The target is the molybdopterin synthase catalytic subunit from Fungi incertae sedis.

Target sequence: MPGIDNCKVSEDPLLVQELIDLVKDDGAGAISTFLGTTRNVFEDKQVKTLSYEGYVPMAEKMLYQIIAEAREKWSLINCAIHHKIGEVPVGETSVIVVVSSKHRRASLEACHFLIDELKARVPIWKKEIFVDGTAIWKENCHC

Starting minibinder: QEETEAEEAYRQLKELEKQADSGNLDIAELRRLLAIIKGLEPEYREFFLRGLMRILAQAIARR

Folding the sequences together gives this model.
């Protein structure tokens, strides 16, 4: 029976419990979650907020594609990836990846793969907006 | 069909970004990307033009 894949790129707030609930399954012994949050410092400057811009139809299509690639590598039960666009103030969450699997290794490794591929491939730009009023655009990739 | 063109535009944009980082920006590839961007719906054109402006600003700053 095929599992659930659920991807969304929107301005909606990210609610981690909703994604956890989407991937729960009685056959899952593990749920692995990654949350990307806005840090208060970037290169010694104080961050006020991040602003994300995305090409939503292509971004969602690519999210489903990288999940399909993860399913070729690991036995996964359910997968969800939501990314916020617009402003994400310090401490708030911009991206959630949630993966369930029978045992922990598959979901842990797949979760790592998914966030790396998301940052490398998905058309979302990130702007760092600093407290001093300056701003710079950054690619979404790199850890 | 437009999604395919947008995917190609994105691929070319990522390649130009690598070129700008290495100092090897190829003007012919830039022209090809602009031609693809011109054919996209206006809202998607803005997204790609902002990405391109960032890459060009990086290339200038490396001088």
């Amino acid at each position: 029976m095929p599992g659930i894949d659920n991807c969304k790129v929107s301005e909606d707030p990210l609610l981690v419990q909703e994604l956890i609930d989407l991937v729960k399954d009685d056959g899952a012994g593990a749920i692995s979650t990654f949350l990307g949050t806005t840090r208060n410092v970037f290169e010694d400057k104080q961050v006020k907020t991040l602003s994300y811009e995305g090409y939503v139809p292509m971004a969602e299509k690519m999210l489903y594609q990288i999940i399909a690639e993860a399913r070729e590598k690991w036995s996964l039960i359910n997968c969800a990836i939501h990314h916020k666009i617009g402003e994400v103030p310090v401490g708030e969450t911009s991206v959630i990846v949630v993966v369930s699997s029978k045992h922990r290794r598959a979901s842990l490794e797949a979760c790592h793969f998914l966030i790396d591929e998301l940052k490398a491939r998905v058309p979302i730009w990130k702007k760092e907006i600093f407290v001093d009023g300056t701003a710079i655009w950054k690619e979404n990739c790199h850890c | 069909q437009e999604e395919t063109e947008a995917e190609e535009a994105y691929r070319q944009l990522k390649e130009l970004e690598k070129q700008a980082d290495s100092g090897n920006l190829d003007i012919a590839e830039l022209r090809r990307l602009l031609a693809i961007i011109k054919g996209l719906e206006p809202e998607y054109r803005e997204f790609f033009l902002r990405g391109l402006m960032r890459i060009l600003a990086q290339a200038i700053a490396r001088r």

All structures and binding effects here are computed rather than measured, and they could be mistaken.

The first step is Tyr10Met, in helix 1 of the starting binder, which has no reliable pose to read contacts from. Applied to this template, the change is predicted to disfavor binding. The variant has no reliable pose either, so contacts cannot explain why.

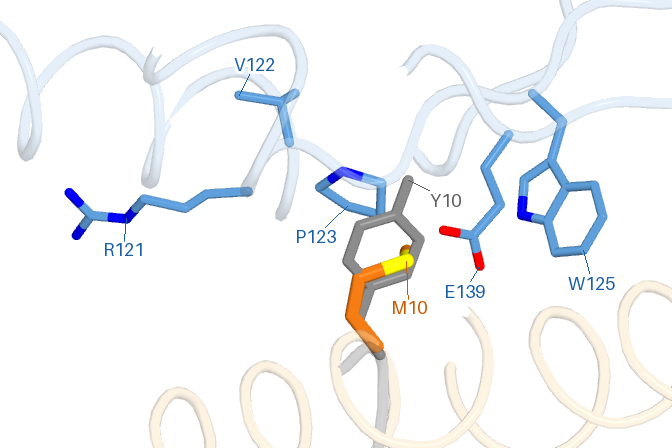
Tyr10Met near target Arg121, Pro123 and Trp125, with the old side chain gray, the new one orange and target residues blue. The close-ups each come from a single predicted structure, whose polar contacts are dashed; a bond that most other predictions lack is treated as absent in the text.

Next is Arg50Gln in helix 3, again with no known contacts. The model suggests that it loosens binding relative to the template. A positive charge is gone, but the placement remains too uncertain to blame that.

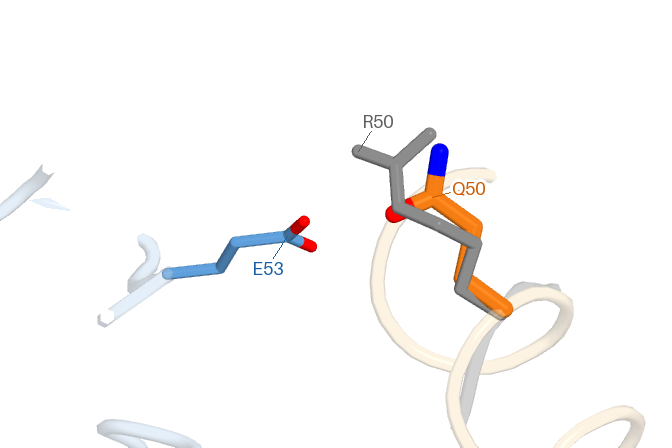
Arg50Gln beside target Glu53.

Glu3Phe+Arg54Met replaces two charged residues, in the N-terminal loop and helix 3, neither with an established partner. The predicted effect is strongly favorable, and this becomes the template. The binder now docks convincingly, with Phe3 against target Pro57 and Lys61, and Met54 against target Trp125, Trp137 and Lys138. Nonpolar side chains probably cover these surfaces better, though neither change can be credited alone.

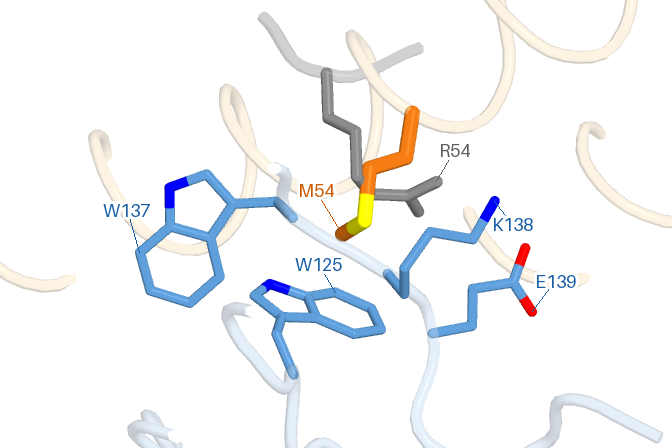
Arg54Met among target Trp125, Trp137, Lys138 and Glu139.

Ala6Ser+Leu13Asn alters helix 1, where Ala6 rests on target Tyr55 and Leu13 on target Trp125. With both changes, the binder is expected to bind much more loosely. It no longer docks reliably, perhaps because two polar groups now face aromatic rings.

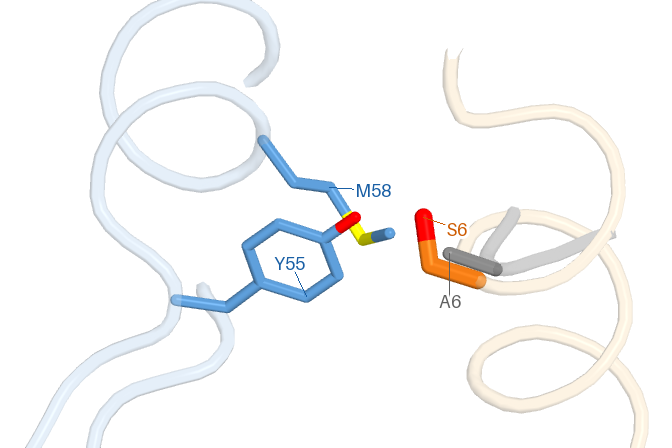
Ala6Ser near target Tyr55 and Met58, overlaid on the template's pose.

Glu7Leu+Glu17Ser removes two acids from helix 1. Glu7 touches target Met58 and forms a salt bridge with target Lys61, while Glu17 sits near the like-charged target Glu139. The modeled interface is plausibly far less stable, with no dependable pose. Losing the salt bridge may outweigh any relief from repulsion.

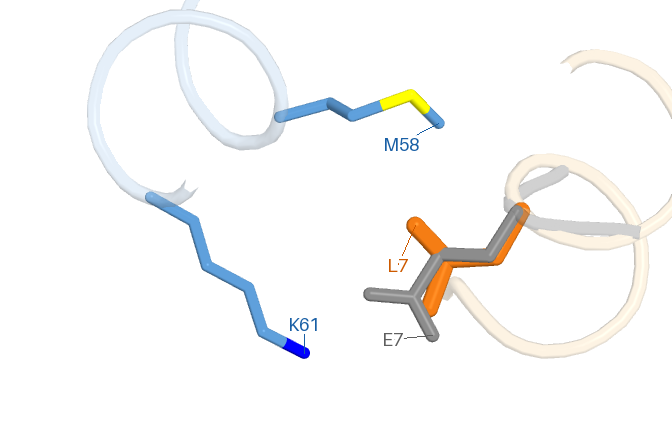
Glu7Leu near target Met58 and Lys61, overlaid on the template's pose.

Leu13Ser shrinks a side chain that lies against target Trp125. This form is predicted to grip the target less tightly. Ser13 still reaches the ring, but the binder shifts. Its Glu7 gains a salt bridge with target Arg121, while contacts with target Tyr55, Pro57 and Met58 are lost. In this template, the trade seems not to pay.

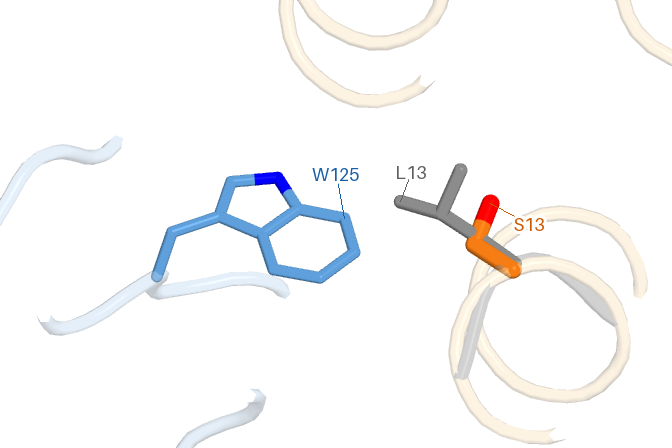
Leu13Ser beside target Trp125, with the template overlaid on the variant's pose.

Asp21Asn neutralizes a helix 1 residue that has no persistent target contact. Applied to the template, it favors binding in the prediction and is carried forward. Asn21 has no persistent partner either, so contacts do not explain the gain.

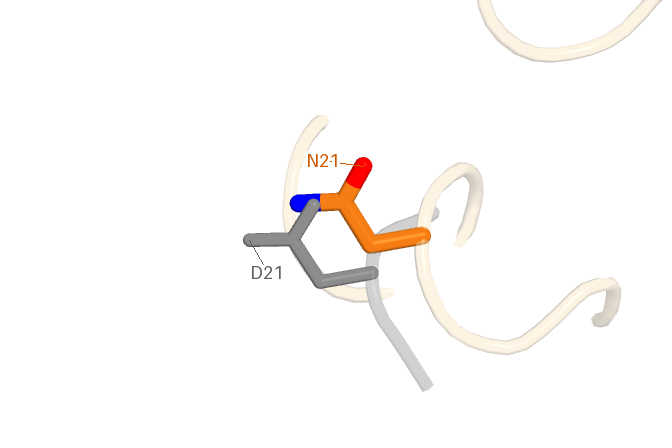
Asp21Asn, with no target residue close enough to draw.

Tyr10Phe removes a hydroxyl. Tyr10 lies against target Met58, Met62, Arg121 and Pro123, and hydrogen-bonds to the backbone of that arginine. The model suggests that binding loosens sharply, and the pose becomes unreliable. Since the ring is retained, the hydroxyl's hydrogen bond is probably an important anchor.

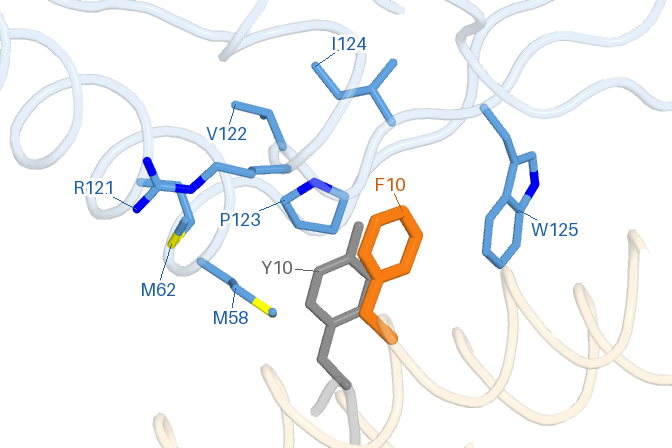
Tyr10Phe near target Met58, Met62 and Arg121 through Trp125.

Leu13Ser+Glu17Leu revisits the leucine on target Trp125 and the glutamate near target Glu139. The computed effect is favorable, and the pair joins the template. Ser13 still touches target Trp125, and Leu17 nestles against target Trp125, Trp137 and Lys138. The binder shifts, bringing its Phe3 onto target Met58 and Met62 and breaking the salt bridge to target Lys61. Leu13Ser alone was unfavorable in an earlier template, so Leu17 likely drives the gain by replacing repulsion with nonpolar packing, though it is never tested alone.

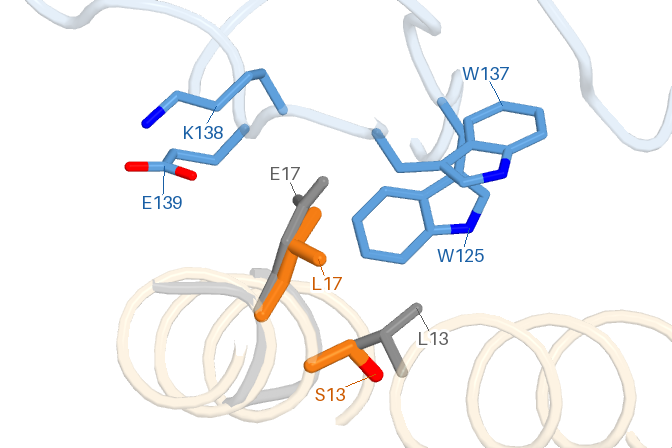
Leu13Ser+Glu17Leu near target Trp125, Trp137, Lys138 and Glu139, with the preceding template overlaid on the variant's pose.

Lys14Arg+Phe48Leu involves both contacting helices. Lys14 hydrogen-bonds to the backbone of target Lys119 and Ala120 and touches target Trp125 and Glu139, while Phe48 covers target Met58 and Pro123. With these changes, the binder is expected to bind far more loosely. Arg14 loses target Lys119 and Trp125, and Leu48 makes no lasting contact. Both losses probably contribute.

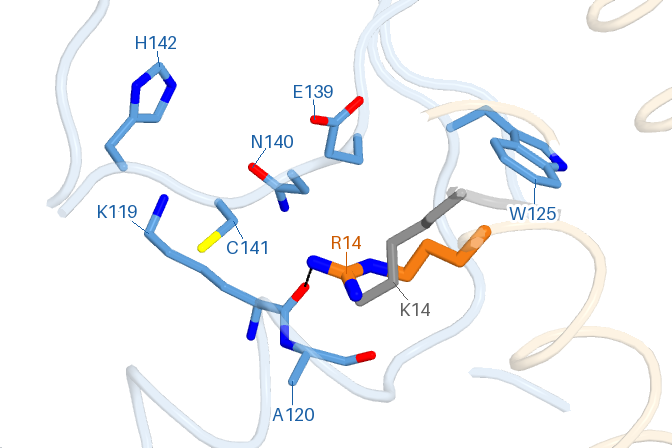
Lys14Arg near target Lys119, Ala120, Trp125 and Glu139.

Phe47Leu+Phe48Ile replaces adjacent rings on helix 3. Phe47 spans target Gly54, Tyr55, Met58, Pro123 and Trp125, and Phe48 shares target Met58 and Pro123. The predicted interface is much less stable, and no trustworthy pose emerges. Smaller, branched side chains probably cannot fill this broad patch.

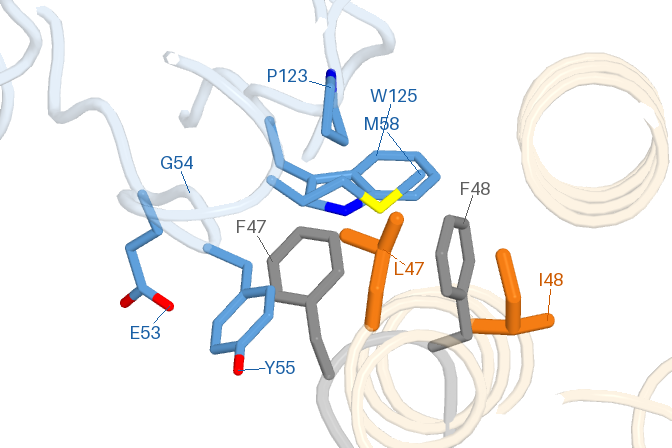
Phe47Leu+Phe48Ile near target Gly54, Tyr55, Met58, Pro123 and Trp125.

Lys18Ser+Phe48Tyr changes a lysine resting on target Glu139 and the ring over target Met58 and Pro123. This form is predicted to grip about as tightly, so the template stays. Tyr48 keeps both contacts, suggesting that the ring is what counts. Ser18 only grazes target Glu139, and binder Glu43 lets go of target Tyr55, at little apparent net cost.

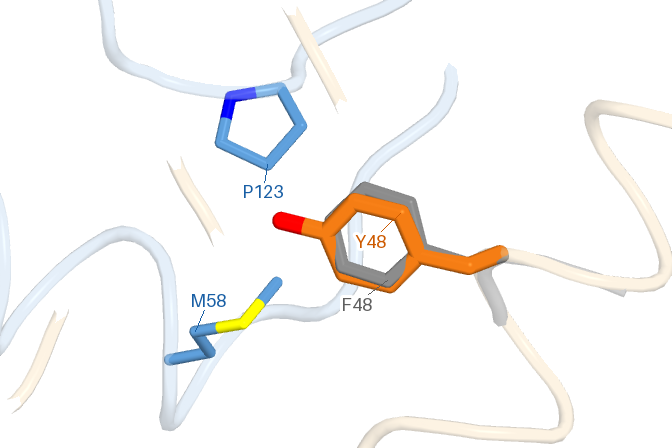
Phe48Tyr beside target Met58 and Pro123.

In Gln1Asn+Glu43Val, the N-terminal Gln1 only brushes target Gln65, Glu69 and Arg121, whereas Glu43 on helix 3 touches and hydrogen-bonds to target Tyr55. Applied to the template, the pair disfavors binding in the model. Asn1 has no lasting partner, and binder Gln58 loses its packing on target Trp137. Val43 still touches target Tyr55 but cannot supply the hydrogen bond, which may be part of the cost.

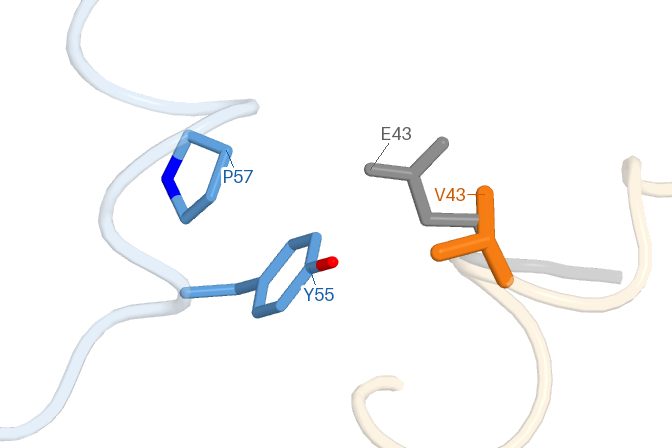
Glu43Val near target Tyr55 and Pro57.

Phe48Met puts a flexible chain in place of the ring on target Met58 and Pro123. The modeled complex suggests much looser binding. Met48 leaves both partners and only skims target Trp125, while binder Phe47 also loses target Met58. This single change suggests that position 48 needs an aromatic shape as well as hydrophobicity.

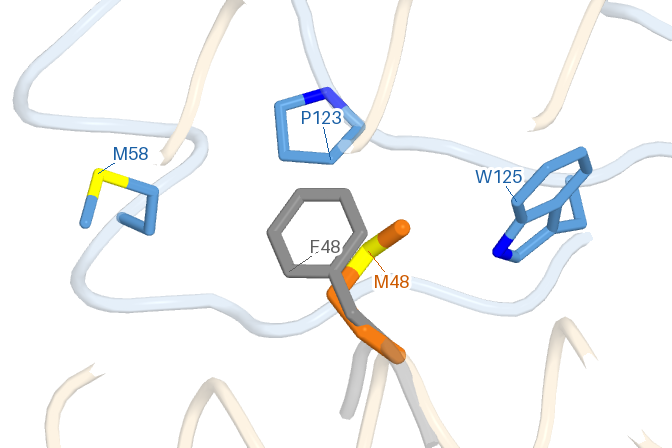
Phe48Met near target Met58, Pro123 and Trp125.

Lys14Arg+Glu43Ser alters the residues that hydrogen-bond to the backbone of target Lys119 and Ala120, and to target Tyr55, respectively. The predicted effect is unfavorable. Arg14 again bonds only to target Ala120, and Ser43 touches target Tyr55 without a hydrogen bond. Arginine's bulkier tip may fit poorly and serine may be too short, but the effects cannot be separated.

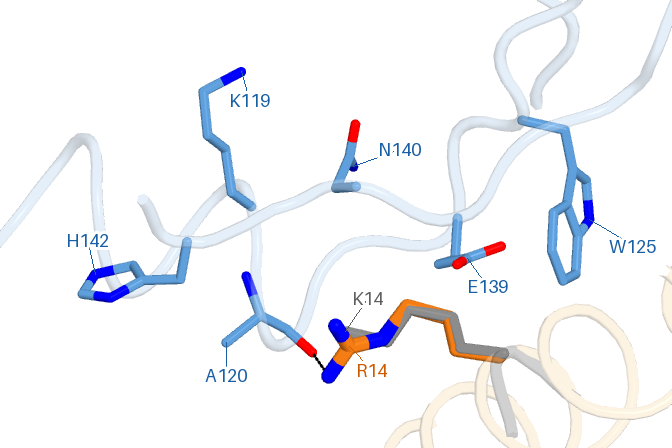
Lys14Arg near target Lys119, Ala120, Trp125 and Glu139.

Leu17Met+Asn21Lys changes the leucine on target Trp125, Trp137 and Lys138, along with Asn21, which in this template touches target Ile136 and hydrogen-bonds to the backbone of target Trp137. The variant is expected to bind more loosely. The pose shifts, Met17 only brushes target Glu139, and Lys21 forms a salt bridge with that glutamate. The new charge pair apparently cannot repay the lost packing and hydrogen bond.

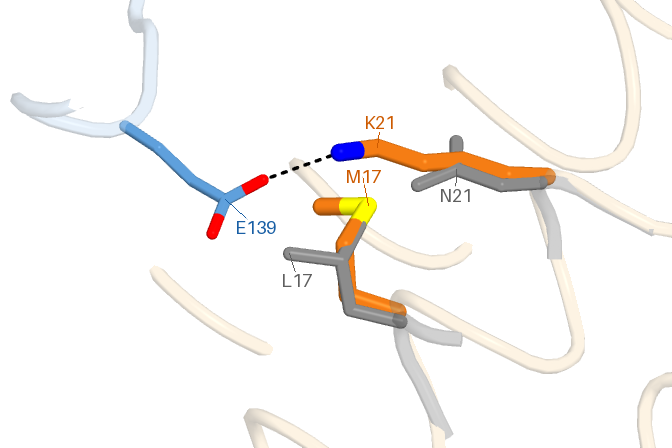
Leu17Met+Asn21Lys near target Glu139, with the template overlaid on the variant's pose.

Phe3Val+Phe47Met replaces the ring on target Met58, Lys61 and Met62 and the ring reaching from target Gly54 and Tyr55 to Trp125. The computed interface is plausibly far less stable. Val3 makes only glancing contact with target Lys61 and Met62, and Met47 retains just target Tyr55. Reduced nonpolar coverage at both sites is the likely reason.

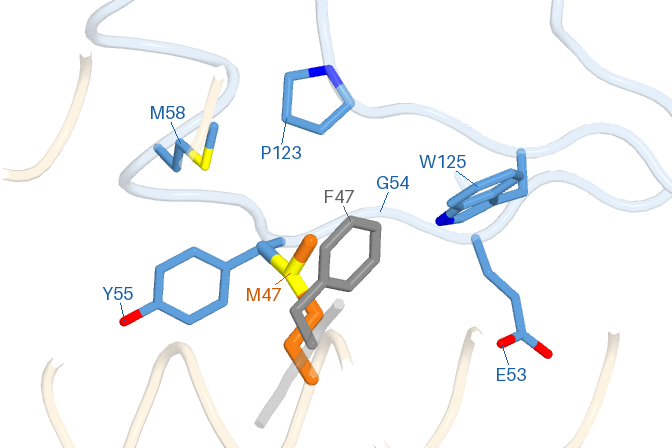
Phe47Met near target Gly54, Tyr55, Met58, Pro123 and Trp125.

The best design overall carries Glu3Phe+Leu13Ser+Glu17Leu+Asp21Asn+Arg54Met. It is predicted to bind far better than the starting binder, with a confidently modeled interface.

Final sequence: QEFTEAEEAYRQSKELLKQANSGNLDIAELRRLLAIIKGLEPEYREFFLRGLMMILAQAIARR

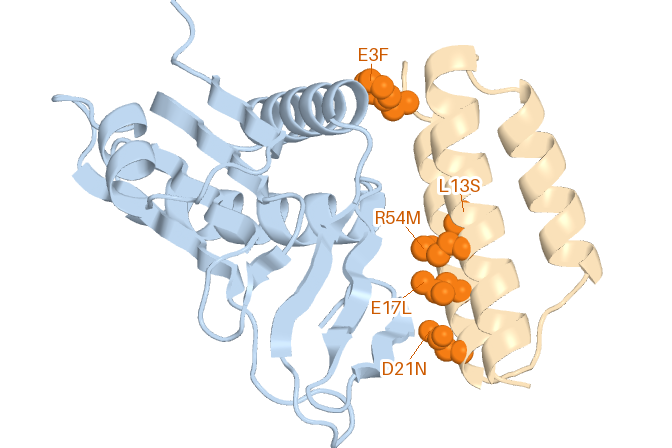
The final complex, with the target pale blue, the binder pale orange and side chains that differ from the start as orange spheres.

For this target, the predictions favor broad nonpolar coverage of two neighboring patches. Around target Tyr55, Met58, Met62 and Pro123, they favor aromatic rings at binder positions 3, 47 and 48, with tyrosine apparently tolerated at 48. Over target Trp125 and Trp137, they favor Leu17 and Met54, with a small Ser13 accepted alongside Leu17.

The favored polar contacts often involve the target's backbone. In the final pose, binder Tyr10 bonds to that of Ile124, Lys14 to those of Lys119 and Ala120, and Asn21 and Gln58 to that of Trp137. Binder Glu7 adds a salt bridge with target Arg121, and Glu43 a hydrogen bond with target Tyr55.

The predictions argue against removing the binder's Tyr10 hydroxyl or replacing its interface rings with aliphatic chains. Less firmly, since these changes come in pairs, they also discourage arginine at 14, losing the glutamate at 43, and placing an acid at 17 beside target Glu139.